# Reading a Minibinder Interface on a DUF86 Protein

A proline in a helical stretch of the target marks this site, and two helices of an 88-residue minibinder lean against it. The target is a DUF86 domain-containing protein from Pseudomonadota.

Target sequence: MKELRTEDYLEHIVDSSGDILSFTNGFTLEAFKADLRTQKAVVMSIIEIGEAATKIAASDPDFVAQNDGLPWSQMRGMRNRIAHGYFDIDLDIVWQTVVSAIPALNQQAEDLLNELREGSEPGPSPN

Starting binder: SLSPEEEKEELLEALRAAERKLESSIVSLEDEIEEFEEKDEDLKREGGEKAEEAMRVVRENIEELKALKRAAKEQLKAVRREIKEVEQ

In silico complex, binder last:
């Protein structure tokens, strides 16, 4: 009955991308390729980001259109690139996603979430 | 080590697992596409400049999901072909 709001999905994107940064902090590609538990956690978090972005687009496409600074198609594409690994997951592609896309995505999503929360508060009182 | 028969059974199990995952993905993609198509119809009825911008977002998602579904169906055909070859 009750659907999750855009804010809830956006918070999930922030959390999942933050988790990836935490999981891979201090890792090299070589360390990542040797750590199966971290690989699975990162892959799952990337998929969750893409799913949340898709849910926002389905339920609140006006929000997506108005906030084109966030990389909506990149979030979906990240899931798609990883999902092609039905037999093998390409760890070089996963790692490239982590180092080249996730830090900016996390910051952009956090900034947008903060803006959304500020706009939803009862009349601001500068006094 | 595995006998030839045991190796064949393990390969078939992996292929059937991939088959099930692809079938589930296709159903999920069909559900997502339907959700977006319903939103597109709602926006068409609403009309206006804001609705037009939202429709572009919705239609872009529909096209991407349809492409994913086509790819999953192609992969499913390939997996089913492999299953038949191994079972021979």

All structures and binding effects here come from computation rather than experiment. Every mutation is made in the binder, and each mutant is compared with the baseline, the best design up to that point.

## Alanine 18 to methionine

Q: Ala18, in the binder's first helix, rests against the target's Phe87. What does a longer nonpolar side chain do here?

A: Predicted affinity falls. The mutant cannot be placed reliably on the target, so crowding is only a possible explanation. Ala18 stays.

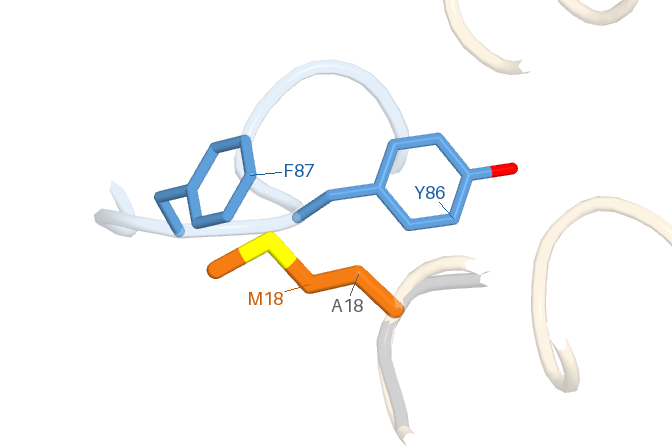
Alanine 18 to methionine, overlaid on the baseline pose, with the old side chain gray, the new one orange, and target residues Tyr86 and Phe87 blue. Here and below, any dashes link polar atoms that lie close in one sampled model; only those that persist from model to model count as bonds in the text.

## Lysine 50 to leucine

Q: Lys50, in the second helix, lies against the target's Asp62. How does uncharged leucine compare?

A: The mutant is predicted to bind more weakly, and Lys50 remains. Its new contacts are uncertain, but losing a positive charge beside an aspartate is a plausible cost.

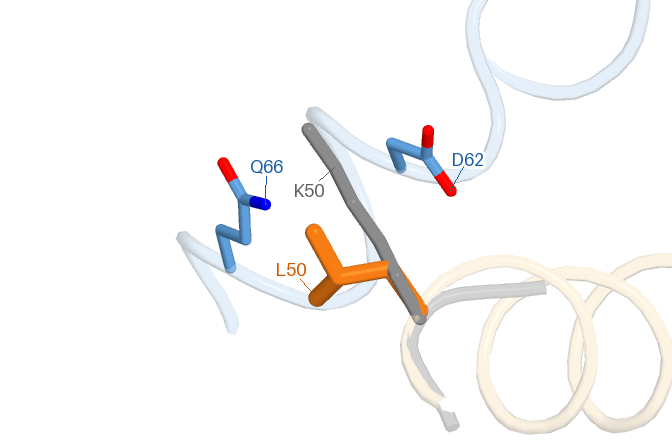
Lysine 50 to leucine, with target Asp62 and Gln66.

## Alanine 54 to glutamate

Q: One turn along, Ala54 nestles against the target's Pro61 and Asp62. What happens with glutamate?

A: Predicted affinity is lower, so alanine stays. No dependable bound structure emerges, though glutamate may be too large here, and Asp62 could repel it.

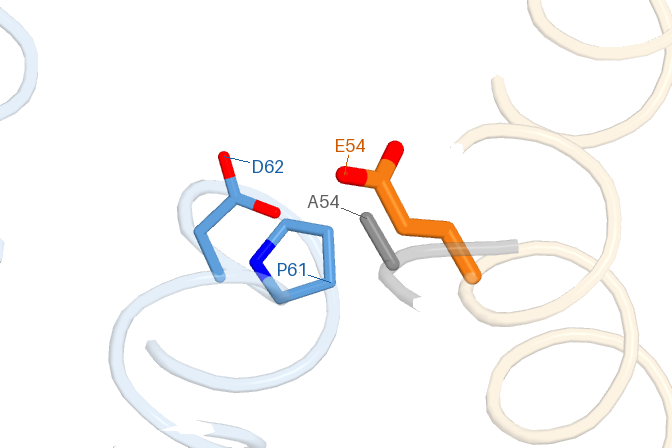
Alanine 54 to glutamate, with target Pro61 and Asp62.

## Glutamate 53 to arginine

Q: Neighboring Glu53 only grazes the target's Ala65. Does reversing its charge matter?

A: Predicted affinity rises sharply. Arg53 forms a salt bridge, a close pairing of opposite charges, with the target's Asp62, probably replacing repulsion with attraction. Arg53 joins the baseline.

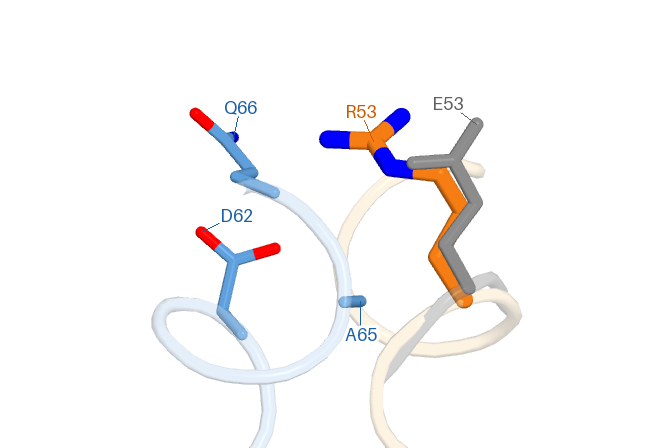
Glutamate 53 to arginine, with target Asp62, Ala65 and Gln66.

## Leucine 29 to tyrosine

Q: Leu29, in the first helix, leans on His84 in a target loop. What does an aromatic ring change?

A: Predicted affinity is about the same. Tyrosine only brushes His84, so its extra bulk seems to go unused. The baseline keeps Leu29.

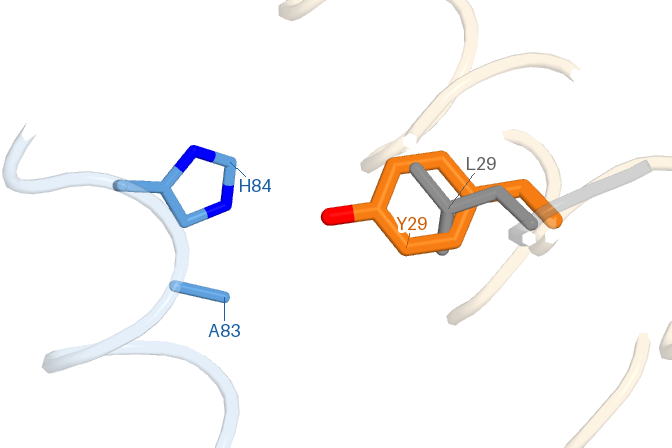
Leucine 29 to tyrosine, with target Ala83 and His84.

## Glutamate 32 to leucine

Q: Glu32, also in the first helix, makes a salt bridge with the target's Arg79. How does a hydrophobic replacement fare?

A: It is predicted to bind more weakly. Leucine settles against the target's Thr54, which apparently does not repay the lost charge pair. Glu32 is retained.

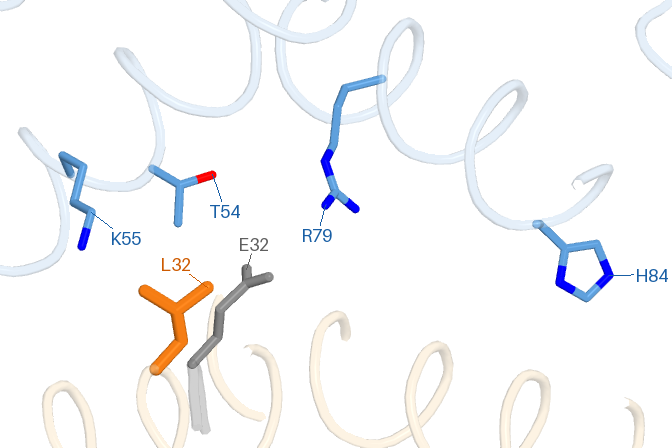
Glutamate 32 to leucine, with target Thr54, Lys55, Arg79 and His84.

## Alanine 54 to histidine

Q: The binder's Ala54 meets the target's Pro61 and Asp62. What if its methyl side chain gains a ring?

A: Predicted affinity falls steeply, and alanine stays. The mutant's placement is unreliable, but histidine is mostly neutral, so bulk is a likelier shared problem with glutamate than charge.

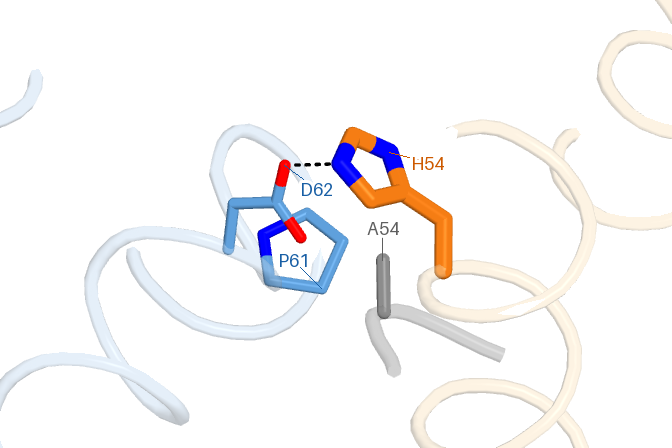
Alanine 54 to histidine, with target Pro61 and Asp62.

## Glutamate 64 to aspartate

Q: Glu64, in the second helix, forms a salt bridge with the target's Arg76. What follows from putting the same charge on a shorter side chain?

A: Predicted affinity is lower. The bridge survives, so the contacts do not explain the result. Aspartate's shorter reach or poorer fit in helices may contribute. Glu64 remains.

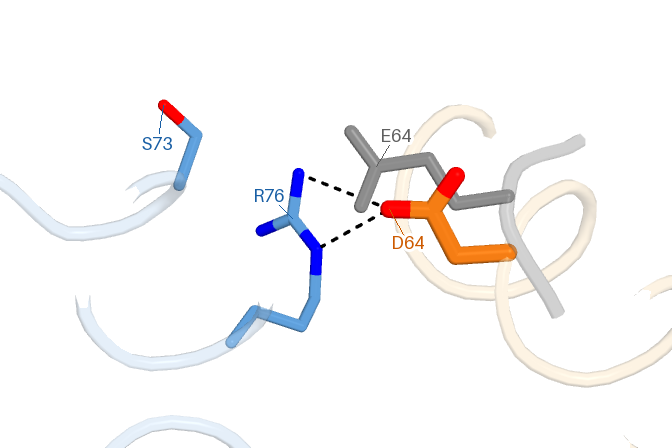
Glutamate 64 to aspartate, with target Ser73 and Arg76.

## Asparagine 61 to valine

Q: The binder's Asn61, in the second helix, touches the target's Arg76 and hydrogen-bonds to it. How does similarly sized, nonpolar valine compare?

A: This mutant is predicted to bind more tightly and becomes the baseline. Valine loses the hydrogen bond but still lies against Arg76, perhaps suiting the hydrocarbon part of that side chain. Elsewhere, binder Glu64 gains a hydrogen bond to target Ser73, while binder Glu35 loses its salt bridge to target Lys55 and its contact with target Ala58.

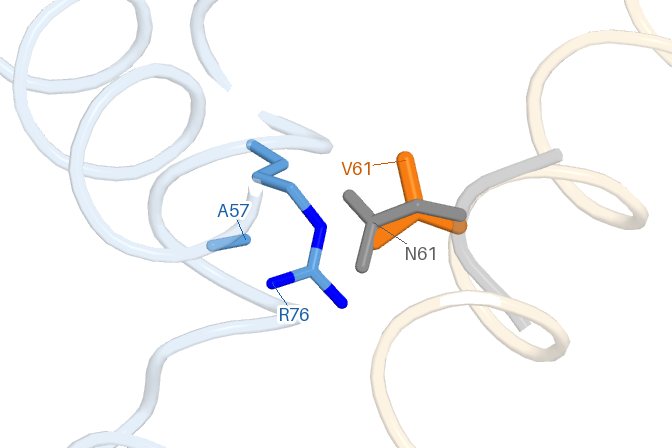
Asparagine 61 to valine, with target Ala57 and Arg76.

## Glutamate 32 to tyrosine

Q: Glu32 still pairs with the target's Arg79. What happens with tyrosine, which is uncharged but can hydrogen-bond?

A: Predicted affinity falls. Tyrosine hydrogen-bonds to the target's Glu51 and touches its Thr54. As with leucine, the new contacts seem worth less than the salt bridge, so Glu32 stays.

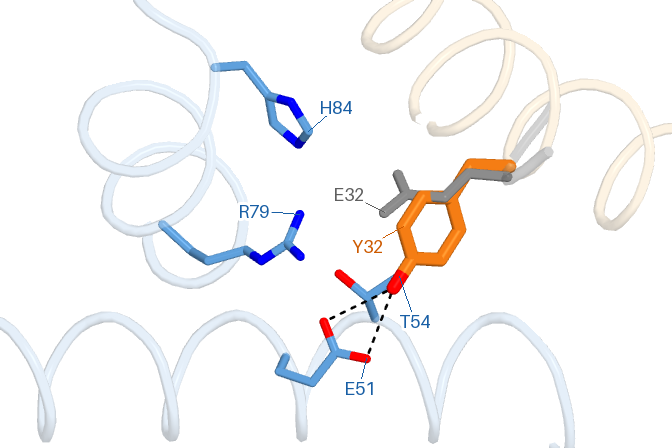
Glutamate 32 to tyrosine, with target Glu51, Thr54, Arg79 and His84.

## Valine 61 to tyrosine

Q: The binder's Val61 sits against the target's Arg76. What does a much larger side chain do?

A: The mutant is predicted to bind far more weakly. Tyrosine touches target Thr54 and Arg76 and hydrogen-bonds to target Asn80, and binder Lys21 gains a hydrogen bond to the backbone of target Gly85. However, binder Glu60 loses its salt bridge to Arg76, suggesting that the ring disturbs the arrangement around this arginine. Val61 is kept.

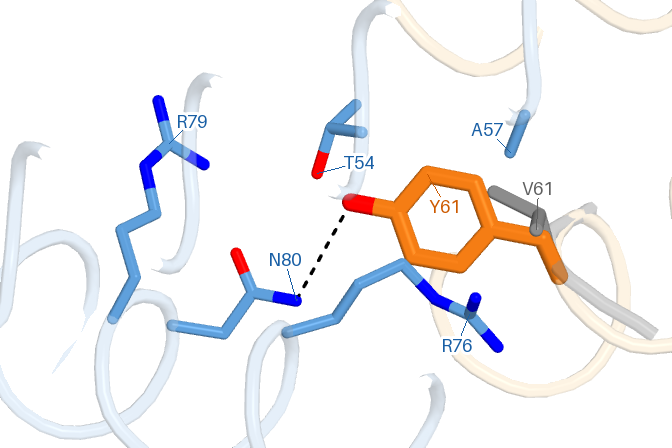
Valine 61 to tyrosine, with target Thr54, Ala57, Arg76, Arg79 and Asn80.

## Alanine 72 to valine

Q: Ala72, in the second helix, touches the target's Tyr86 and hydrogen-bonds to it through the binder backbone. Does a branched side chain make a difference?

A: Predicted affinity is essentially unchanged. Valine merely skims target His84. Binder Leu68 gains contact with that histidine while binder Gln75 loses contact with Tyr86, so gains and losses may cancel. Ala72 remains.

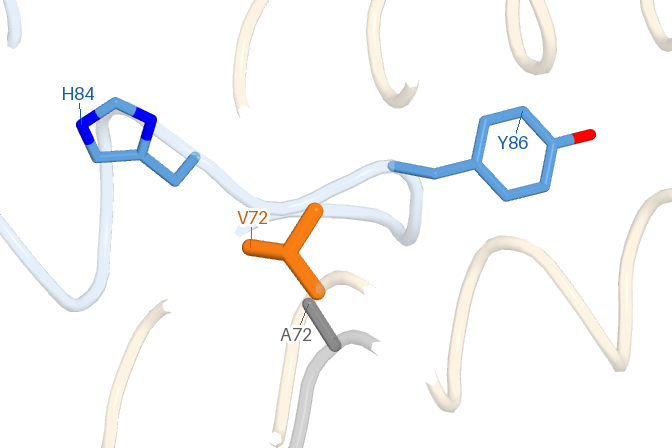
Alanine 72 to valine, with target His84 and Tyr86.

## Serine 28 to leucine

Q: Ser28, in the first helix, is just within reach of the target's His84. How does the longer leucine fare?

A: Predicted affinity is lower, and Ser28 stays. Leucine finds no lasting partner on the target, and the contacts offer no clear reason for the loss.

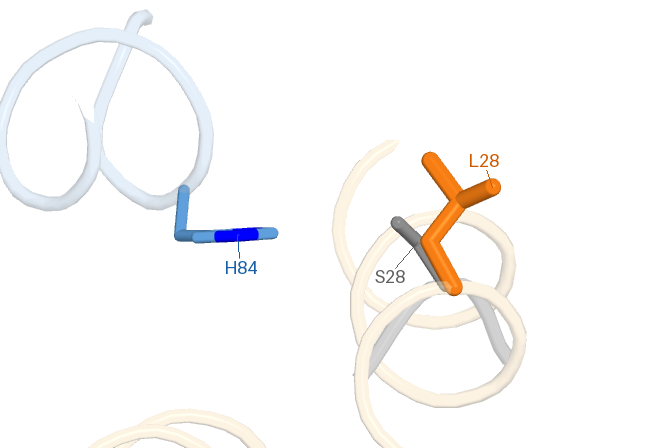
Serine 28 to leucine, with target His84.

## Valine 61 to threonine

Q: The binder's Val61 rests on the target's Arg76. What if threonine keeps its shape but swaps a methyl for a hydroxyl?

A: Predicted affinity falls. Threonine makes only glancing contact with target Thr54, Ala57 and Arg76, and binder Gln75 loses its packing against target Tyr86. Together with asparagine and tyrosine, this suggests a preference for a compact, nonpolar side chain. Valine stays.

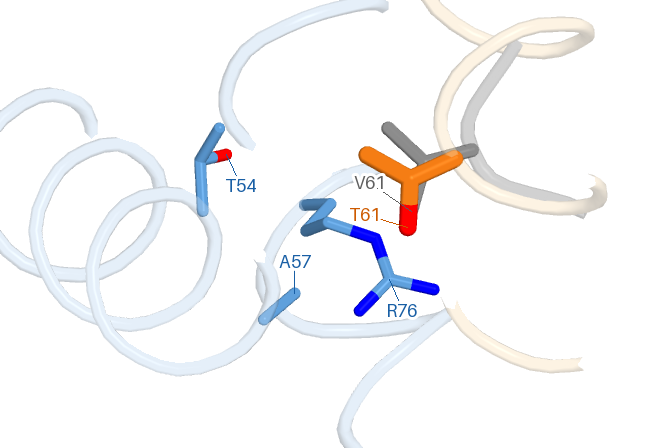
Valine 61 to threonine, with target Thr54, Ala57 and Arg76.

## Alanine 54 to methionine

Q: How does flexible, nonpolar methionine do in place of the binder's Ala54, against the target's Pro61 and Asp62?

A: It is predicted to bind more weakly. Methionine touches the same residues and reaches no others. Acidic, aromatic and flexible replacements all trail alanine, which points to limited room. Ala54 is retained.

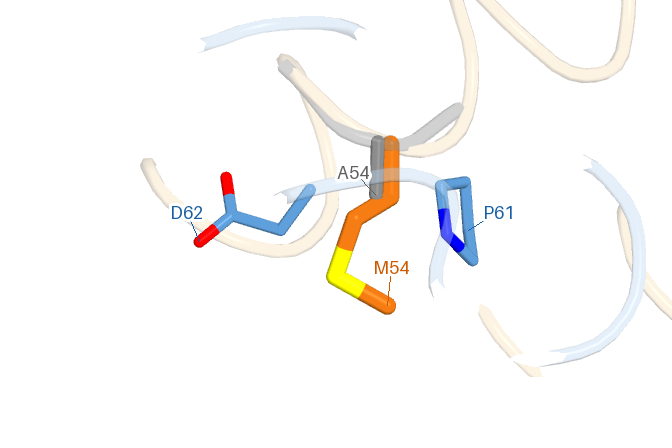
Alanine 54 to methionine, with target Pro61 and Asp62.

## Valine 57 to glutamate

Q: Val57, in the second helix, contacts the target's Pro61, Val64 and Ala65. What does a negative charge do here?

A: Predicted affinity is much lower. Glutamate keeps Val64 and Ala65 but loses Pro61, and the salt bridge from binder Glu60 to target Arg76 disappears. Pulling a charge out of water onto this nonpolar patch is probably costly. Val57 stays.

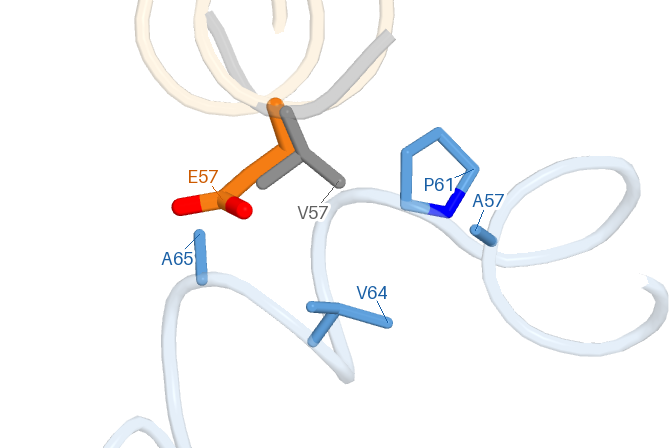
Valine 57 to glutamate, with target Ala57, Pro61, Val64 and Ala65.

## Leucine 68 to alanine

Q: Leu68, in the second helix, lies against target Asn80, and its backbone hydrogen-bonds to target Tyr86. What comes of trimming it to alanine?

A: Predicted affinity rises, and Ala68 enters the baseline. It still touches Asn80, though the backbone hydrogen bond is gone. Binder Lys21 and Gln75 gain hydrogen bonds to the target backbone at Gly85 and Tyr86, respectively. The smaller side chain may let the binder settle closer to that loop.

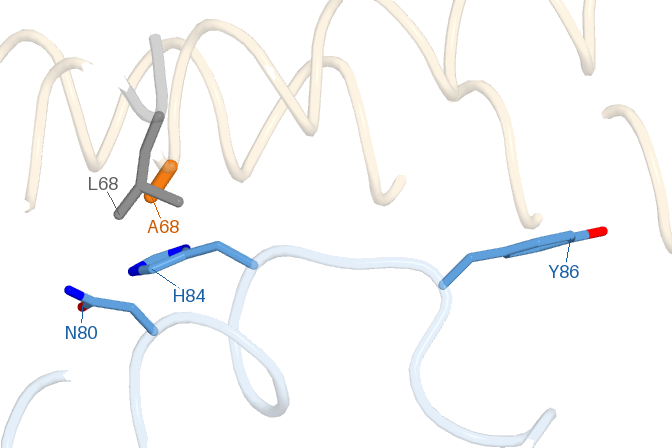
Leucine 68 to alanine, with target Asn80, His84 and Tyr86.

## What this target wants from a binder

The best design combines glutamate 53 to arginine, asparagine 61 to valine and leucine 68 to alanine. It is predicted to bind far more tightly than the start.

Final binder: SLSPEEEKEELLEALRAAERKLESSIVSLEDEIEEFEEKDEDLKREGGEKAERAMRVVREVIEELKAAKRAAKEQLKAVRREIKEVEQ

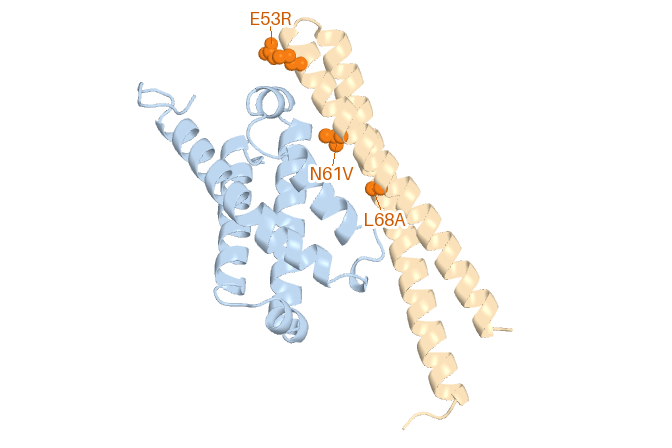
The final complex, with the target pale blue, the binder pale orange, and side chains that differ from the start as orange spheres.

The predictions favor compact, nonpolar side chains in the middle of the binder's second helix: Ala54 and Val57 against the target's Pro61, and Val61 against its Arg76. Binder Phe36 and Val58 extend this packing, though neither is varied here.

Around that center, they favor complementary charges: binder Lys50 and Arg53 beside target Asp62, binder Glu32 with target Arg79, and binder Glu60 and Glu64 with target Arg76. Near the target loop from His84 to Tyr86, they favor alanine over leucine at binder position 68, with Lys21 and Gln75 hydrogen-bonding to the loop's backbone.

In the binder, the predictions argue against added bulk at 18, 28 and 54, a negative charge at 57, large or polar residues at 61, shortening Glu64, and trading Glu32's salt bridge for neutral contacts.